# Minibinder variants against a bacterial putative pterin-4-alpha-carbinolamine dehydratase

The target is a putative pterin-4-alpha-carbinolamine dehydratase from bacteria.

Target sequence: MSNLENARCEACHADAPQVSDEELKELMREIPDWTPVTNDNVMMLQREFKFKNFKQALAFTNRVGDLAEEEKHHPELVTEWGKVTVTWWTHAINGLHKNDFIMAAKTDSVVDA

Starting binder sequence: SGEVTVEREGDRVTITASTPDDGPYLRIILEAEEEYPDVLENFDEDIKEAIEIAEKRVRKILE

The two are predicted to dock like this:
């Protein structure tokens, strides 16, 4: 299933509702490798991507950065030797919007390319 | 405006790109430990490349 991967992010205003519990369940089926986590009452989507060395981790970081610029939605990226941790959430609503699931799906496709 | 910082604590270098609106959004962590042999061979060059990437990302966000 590639519906999220092919979608485009939409503008999100500060009064937009966070995804509902039912939407969360449905959307997570399309990104099963991601984990919903909560930090300071802000729900986020997080996944660790493993690589053989620092150069590969850094190249992936750059590709996700380019994706973020294209869709105008930016994650938190933590790059270490052999690992990149990607975290998506929407600052304007302090939580998850459908955009975050779209970006998670697109992020998965970067590693397969 | 955005900011790139470099912090050095012994064998660990942390490069952080942040913006006023989003705070830290990119952190690149390099450690010079024997368990990471490629880091030991290219440590200074990897730091330089990481700084350049961080600066590029801040520039792109601010455009």
């Amino acid at each position: 299933m590639s519906n999220l991967e092919n979608a485009r992010c939409e503008a999100c205003h500060a009064d937009a509702p966070q995804v509902s519990d039912e939407e969360l369940k449905e959307l997570m089926r399309e990104i099963p490798d991601w984990t919903p986590v909560t930090n300071d009452n802000v729900m986020m989507l997080q996944r660790e991507f493993k690589f053989k060395n620092f150069k590969q981790a850094l190249a992936f970081t750059n590709r996700v950065g380019d994706l973020a610029e294209e869709e105008k939605h930016h994650p938190e990226l933590v790059t270490e030797w052999g690992k990149v941790t990607v975290t998506w959430w929407t600052h304007a609503i302090n939580g998850l919007h459908k955009n975050d699931f779209i970006m998670a799906a697109k992020t998965d496709s970067v590693v397969d390319a | 405006s955005g900011e790139v910082t470099v912090e050095r604590e012994g064998d660990r270098v942390t490069i952080t790109a942040s913006t006023p609106d989003d705070g830290p959004y990119l952190r690149i962590i390099l450690e010079a430990e024997e368990e990471y042999p490629d880091v030991l061979e290219n440590f200074d060059e990897d730091i330089k490349e990481a700084i350049e990437i961080a600066e590029k990302r801040v520039r792109k966000i601010l455009e």

Structures and outcomes alike are computed, not measured: each verdict on binding rests on a predicted interface.

## Leu30Trp and Ile53His

In the starting design, the first baseline, Leu30 on the binder's third strand touches target Phe54, and Ile53 on its helix touches target Leu58 and Asn62. With tryptophan and histidine in their places, the variant scores far below the baseline. No reliable complex is predicted. Crowding at 30 or polarity at 53 could each disturb this largely nonpolar patch.

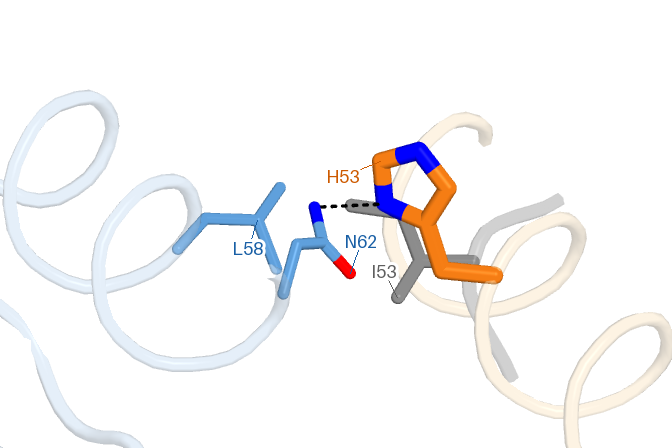
Ile53His beside target Leu58 and Asn62, with the old side chain gray, the new one orange and target residues blue. Throughout, dashed lines are the polar contacts of just the one model drawn; the text goes by what most predictions agree on, which may be fewer bonds.

## Asp22Tyr and Asp46Glu

Strand residue Asp22, resting against target His91, becomes tyrosine. Helix residue Asp46, which touches target Phe54 and forms a salt bridge with Lys55, becomes glutamate. Predicted affinity is higher, and both edits enter the baseline. Tyr22 reaches target His74 as well as His91, while Glu46 loses the salt bridge and only grazes Phe54. Aromatic packing against the histidines may explain the gain, although neither edit is tested alone.

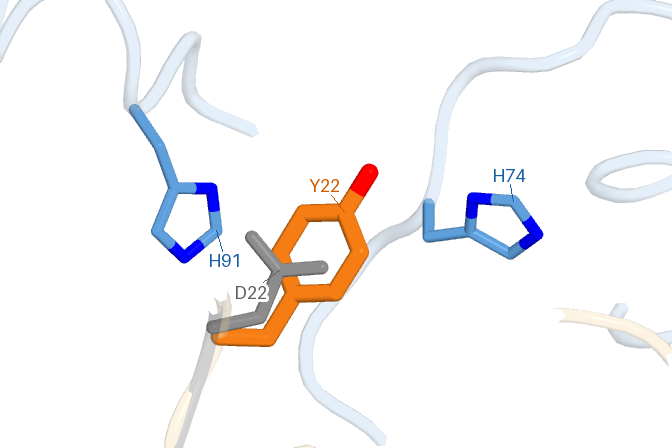
Asp22Tyr with target His74 and His91.

## Ile28His and Tyr36Leu

Histidine replaces Ile28, a strand residue lying against target Phe54, Leu58 and Thr79, and leucine replaces Tyr36, a loop residue touching target Trp81. The variant underperforms badly in silico and has no well-defined placement on the target. A polar ring among nonpolar neighbours, the loss of an aromatic partner for Trp81, or both may be responsible.

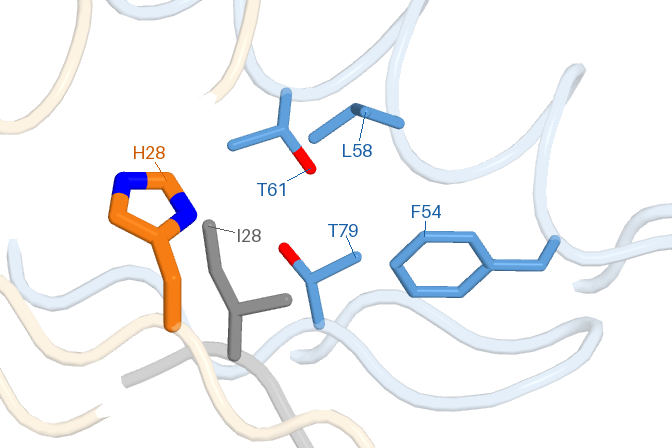
Ile28His among target Phe54, Leu58, Thr61 and Thr79.

## Arg57Ala

On the binder's helix, Arg57 lies against target Gly65, hydrogen-bonds to its backbone and forms a salt bridge with Asp66. When it is shortened to alanine, the modelled interface deteriorates. Ala57 only brushes target Glu69. Binder Lys56 picks up target Asn62 and Asp66, but apparently cannot replace the arginine's combination of charge, hydrogen bonding and packing.

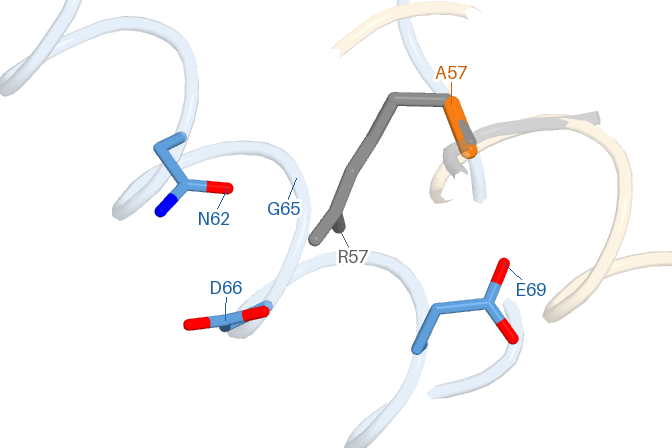
Arg57Ala near target Asn62, Gly65, Asp66 and Glu69.

## Ile28Ser and Asp38Trp

Serine replaces Ile28 at its site against target Phe54, Leu58 and Thr79. Tryptophan replaces helix residue Asp38, which hydrogen-bonds to target Trp81 and the Phe54 backbone. Predicted affinity is much lower, and the binder's position becomes uncertain. Serine probably leaves a nonpolar space unfilled, while tryptophan cannot accept hydrogen bonds as aspartate does; their effects cannot be separated.

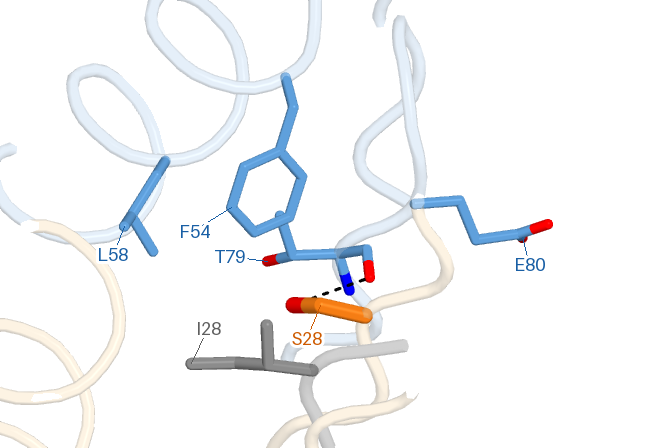
Ile28Ser with target Phe54, Leu58, Thr79 and Glu80.

## Glu35Tyr and Glu46Val

Both binder glutamates make marginal contacts, Glu35 from the loop to target Trp81 and Glu46 from the helix to target Phe54. Changed to tyrosine and valine, they give a variant that scores below the baseline. Val46 settles against Phe54, but Tyr35 finds no consistent partner. Binder Asp38 loses its hydrogen bonds to the target and Val39 leaves Phe54, which may outweigh the new packing.

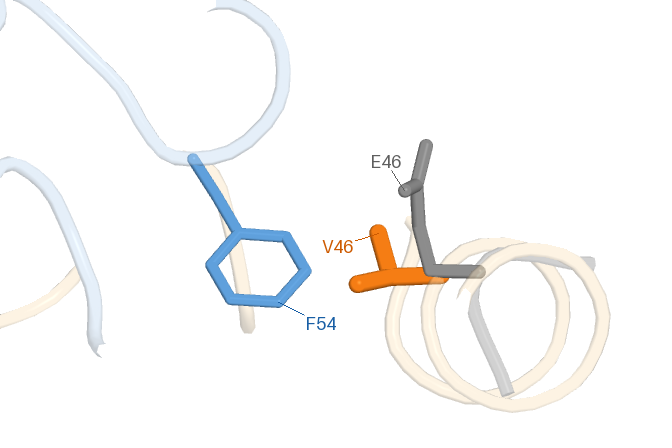
Glu46Val beside target Phe54.

## Tyr36Met and Ile53Arg

Methionine replaces Tyr36, the loop's contact with target Trp81, and arginine replaces Ile53, which touches target Leu58 and Asn62. The variant scores far below the baseline, with no dependable binding mode. A charge against Leu58 is a plausible cause, as is the missing aromatic ring at 36.

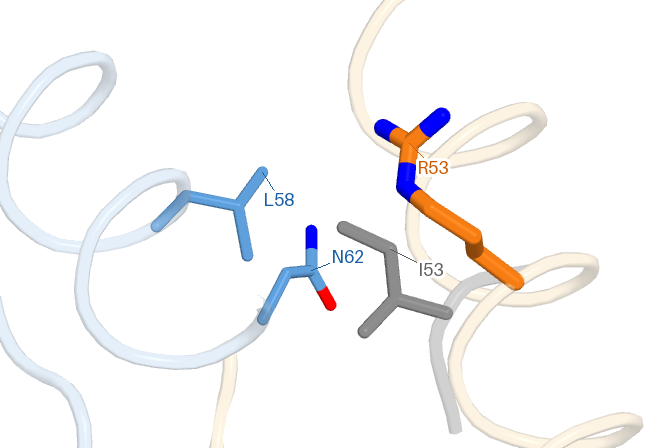
Ile53Arg with target Leu58 and Asn62.

## Tyr25Phe

Strand residue Tyr25 pairs through its backbone with target Leu77, and phenylalanine removes only its hydroxyl. The modelled interface improves greatly, making this variant the baseline. The backbone bond persists, binder Tyr22 gains a backbone hydrogen bond to target His91, and binder Glu46 sits more firmly against target Phe54. The hydroxyl may have been costly to bury or may have hindered seating, but the contacts at 25 do not themselves explain the gain.

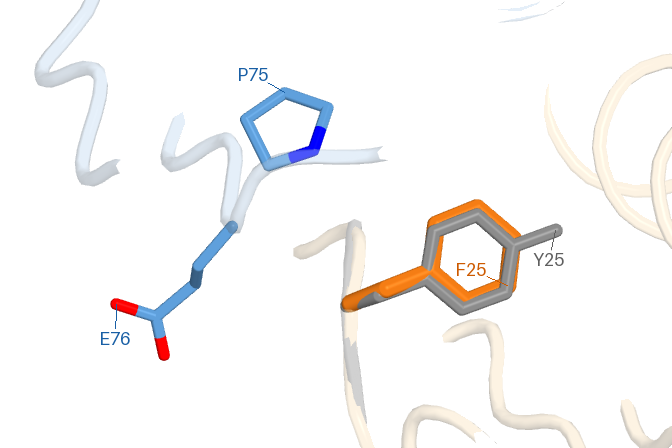
Tyr25Phe near target Pro75 and Glu76.

## Pro24Asn and Leu30Val

Along the same strand, Pro24, which skims target Glu76, becomes asparagine, and Leu30, which touches target Phe54, becomes valine. The variant outperforms the baseline in silico, and both edits are carried forward. The contacts are unchanged and offer no explanation. Either edit might favor a regular strand, since proline suits that conformation poorly and valine suits it well.

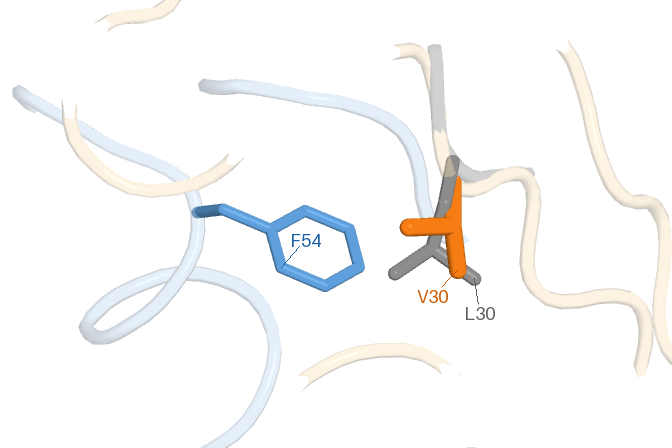
Leu30Val against target Phe54.

## Phe25Glu

Glutamate replaces Phe25, whose backbone bonds to target Leu77. Predicted affinity is far lower. That bond survives, but binder Tyr22 loses target His74 and binder Arg57 loses its hydrogen bond to target Asn62, while binder Lys56 gains a salt bridge to target Asp66. A carboxylate is probably a poor substitute for a nonpolar ring, particularly near target Glu76.

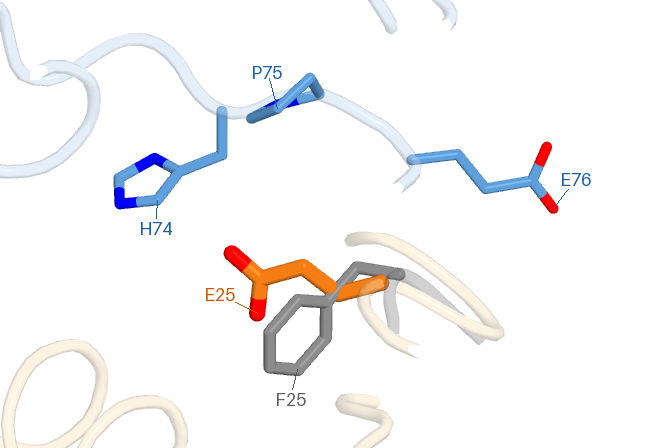
Phe25Glu with target His74, Pro75 and Glu76.

## Phe25Lys and Ile29Pro

Phe25 and Ile29 pair with the backbones of target Leu77 and Thr79, respectively, and Ile29 also touches Glu80. With lysine at 25 and proline at 29, the variant underperforms severely in silico. No convincing complex emerges. Proline lacks the amide hydrogen used in strand pairing and may break the shared sheet, though the charge at 25 could also contribute.

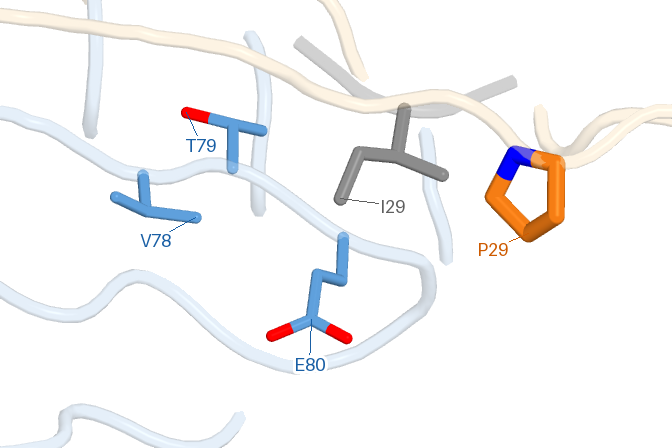
Ile29Pro, laid onto the earlier design's pose, with target Val78, Thr79 and Glu80.

## Phe25Leu and Glu46His

Leucine replaces Phe25, the backbone partner of target Leu77, and histidine replaces Glu46 against target Phe54. The modelled interface deteriorates sharply. Both contacts remain, but binder Arg57 gives up its bonds to target Asn62 and Asp66, which binder Lys56 takes over. Position 25 may need a flat ring as well as nonpolar character, although His46 could share responsibility.

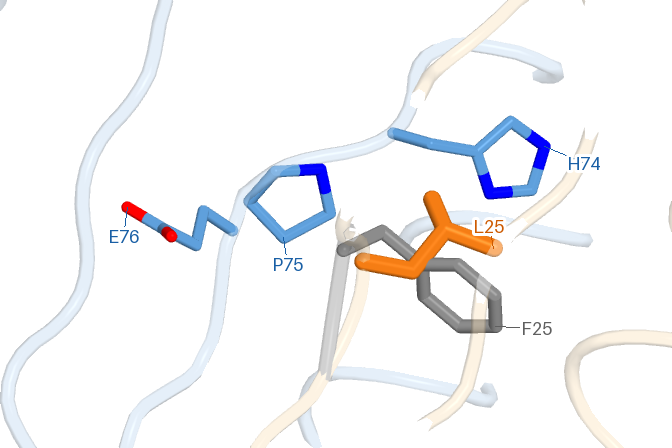
Phe25Leu near target His74, Pro75 and Glu76.

## Ile61Ala

Near the end of the binder's helix, Ile61 leans on target His74. The alanine variant scores below the baseline. Ala61 makes a backbone hydrogen bond to target Glu69 but no longer reaches His74, suggesting that the larger side chain's packing is worth more than the new bond.

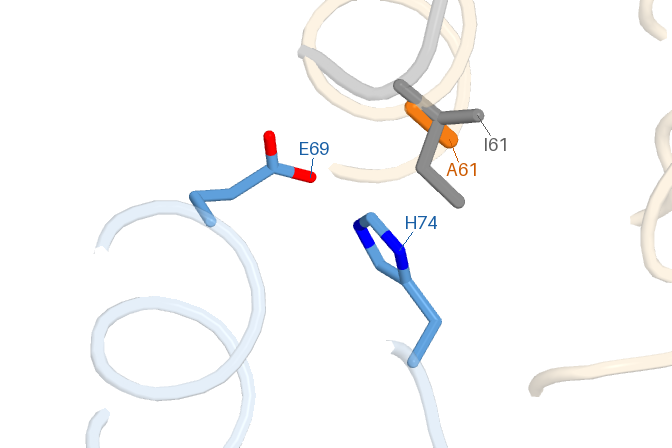
Ile61Ala with target Glu69 and His74.

## Ile28Lys

Ile28, set against target Phe54, Leu58 and Thr79, becomes lysine with no accompanying edit. Predicted affinity is much lower, and the binder cannot be placed reliably. This loss belongs to position 28 alone and likely reflects the cost of burying a charge in a mostly nonpolar site.

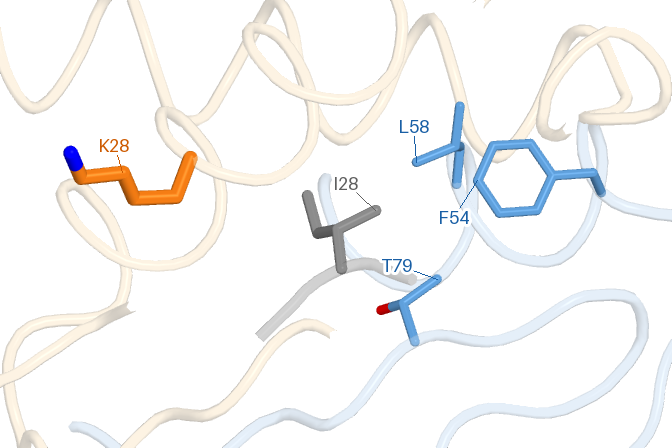
Ile28Lys, superimposed on the earlier design's pose, with target Phe54, Leu58 and Thr79.

## Tyr22Gln and Ile28Tyr

Glutamine replaces Tyr22, which lies against target His74 and His91, and tyrosine replaces Ile28 beside target Phe54, Leu58 and Thr79. The result scores far below the baseline. Gln22 keeps the backbone bond to His91 but loses the packing against both histidines. Tyr28 retains Leu58 and Thr79 and trades Phe54 for target Thr61. Lost ring packing at 22 and excess bulk at 28 may both matter.

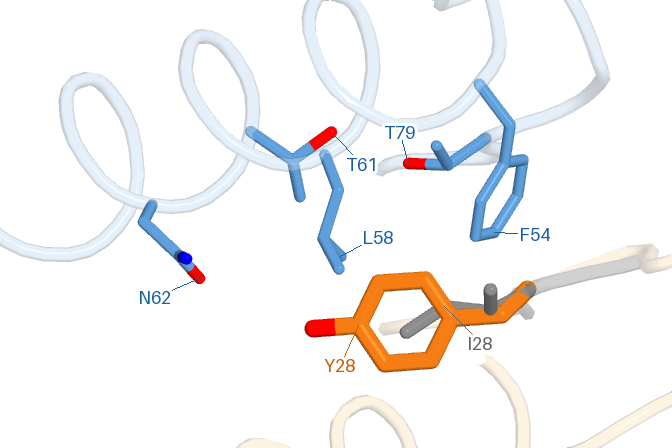
Ile28Tyr among target Phe54, Leu58, Thr61, Asn62 and Thr79.

## Arg27His

Strand residue Arg27 pairs with the backbones of target Leu77 and Thr79 and touches Val78. With histidine here, the binder underperforms the baseline in silico. His27 keeps these contacts and adds packing and a hydrogen bond with target Glu76, so the contacts do not explain the decline. Arginine's positive charge may better suit a target strand carrying Glu76 and Glu80.

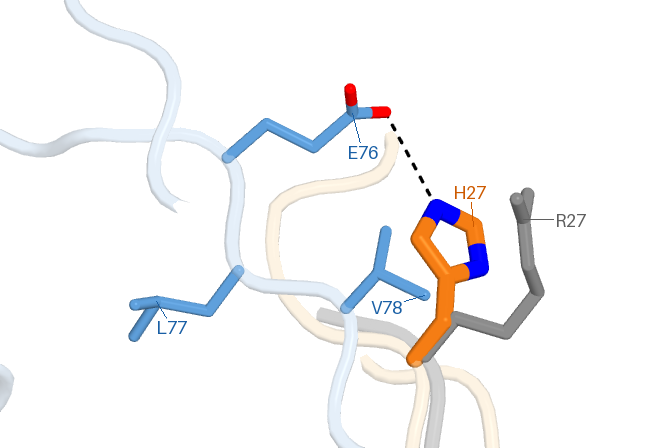
Arg27His with target Glu76, Leu77 and Val78.

## Leu26Lys and Glu35Ile

Lysine replaces Leu26, a strand residue resting on target Leu77, and isoleucine replaces Glu35, at the fringe of target Trp81. Predicted affinity is far lower, with no trustworthy arrangement of the two chains. Burying a charge against Leu77 seems a likely cause, but the loop edit cannot be excluded.

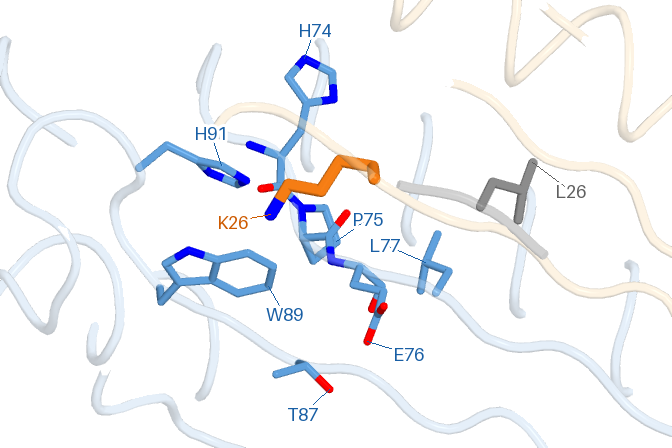
Leu26Lys, laid onto the earlier design's pose, with target residues including His74, Leu77, Trp89 and His91.

## Ile29Arg

Arginine replaces Ile29, which pairs with the backbone of target Thr79 and touches Glu80. The variant scores about level with the baseline and is not carried forward. Arg29 keeps both contacts and adds a salt bridge to Glu80, while binder Arg27 forms one with target Glu76. Competition from water may leave these charge pairs with little net benefit.

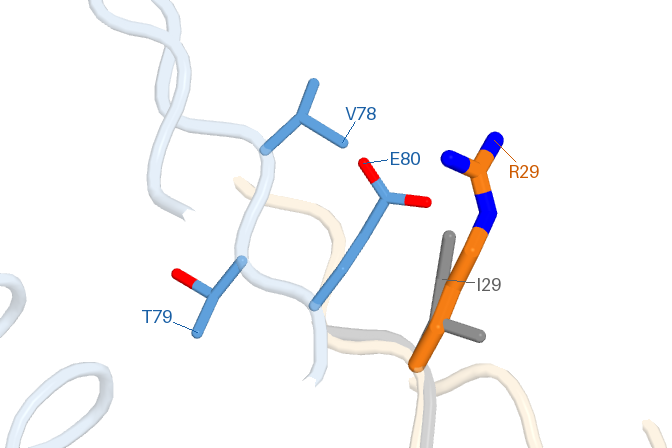
Ile29Arg beside target Val78, Thr79 and Glu80.

## Glu46Trp

Helix residue Glu46, in contact with target Phe54, becomes tryptophan. Predicted affinity is essentially unchanged, so the baseline keeps glutamate. Trp46 spreads across target Phe54, Lys55 and Leu58, suggesting that this position has room for bulk but gains little from it.

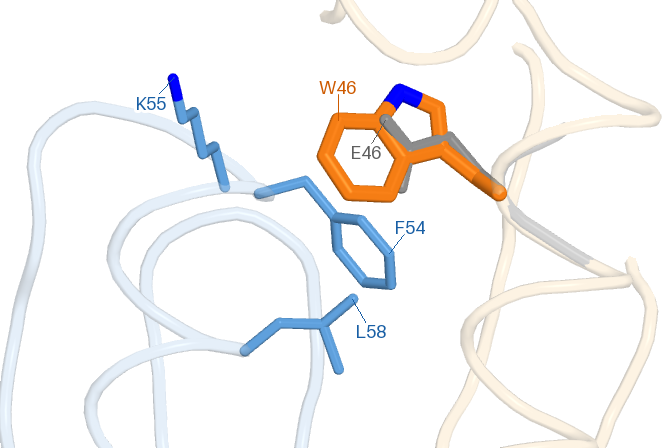
Glu46Trp with target Phe54, Lys55 and Leu58.

## Final design and target preferences

The best design carries Asp22Tyr, Pro24Asn, Tyr25Phe, Leu30Val and Asp46Glu. It scores far above the starting design, and its interface is predicted with confidence.

Final binder sequence: SGEVTVEREGDRVTITASTPDYGNFLRIIVEAEEEYPDVLENFDEEIKEAIEIAEKRVRKILE

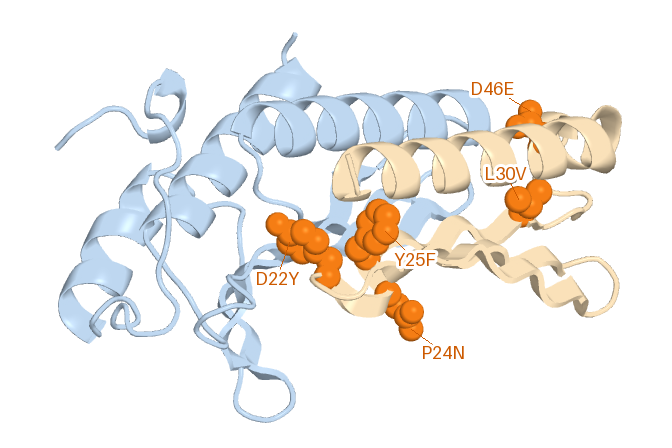
The final complex, with the target pale blue, the binder pale orange and side chains that differ from the start as orange spheres.

The predictions favor a binder strand whose backbone at positions 25, 27 and 29 pairs with target Leu77 and Thr79, and whose aliphatic Leu26, Ile28 and Val30 cover target Leu77, Leu58 and Phe54. Single edits give the clearest preferences: phenylalanine over tyrosine or glutamate at 25, isoleucine over lysine at 28, and arginine over histidine at 27. On the helix, they support arginine at 57, facing target Gly65 and Asp66, and a sizeable nonpolar side chain at 61, against target His74.

Paired edits suggest, less firmly, an aromatic ring at 22 for target His74 and His91, Tyr36 and Asp38 around target Trp81, and a nonpolar residue at 53 against target Leu58. The predictions disfavor variants with charged or polar side chains in the nonpolar centre, large rings at 28 or 30, or proline within the paired stretch of strand. Extra contacts alone are not enough: neither a salt bridge at 29 nor broader packing at 46 raises predicted affinity.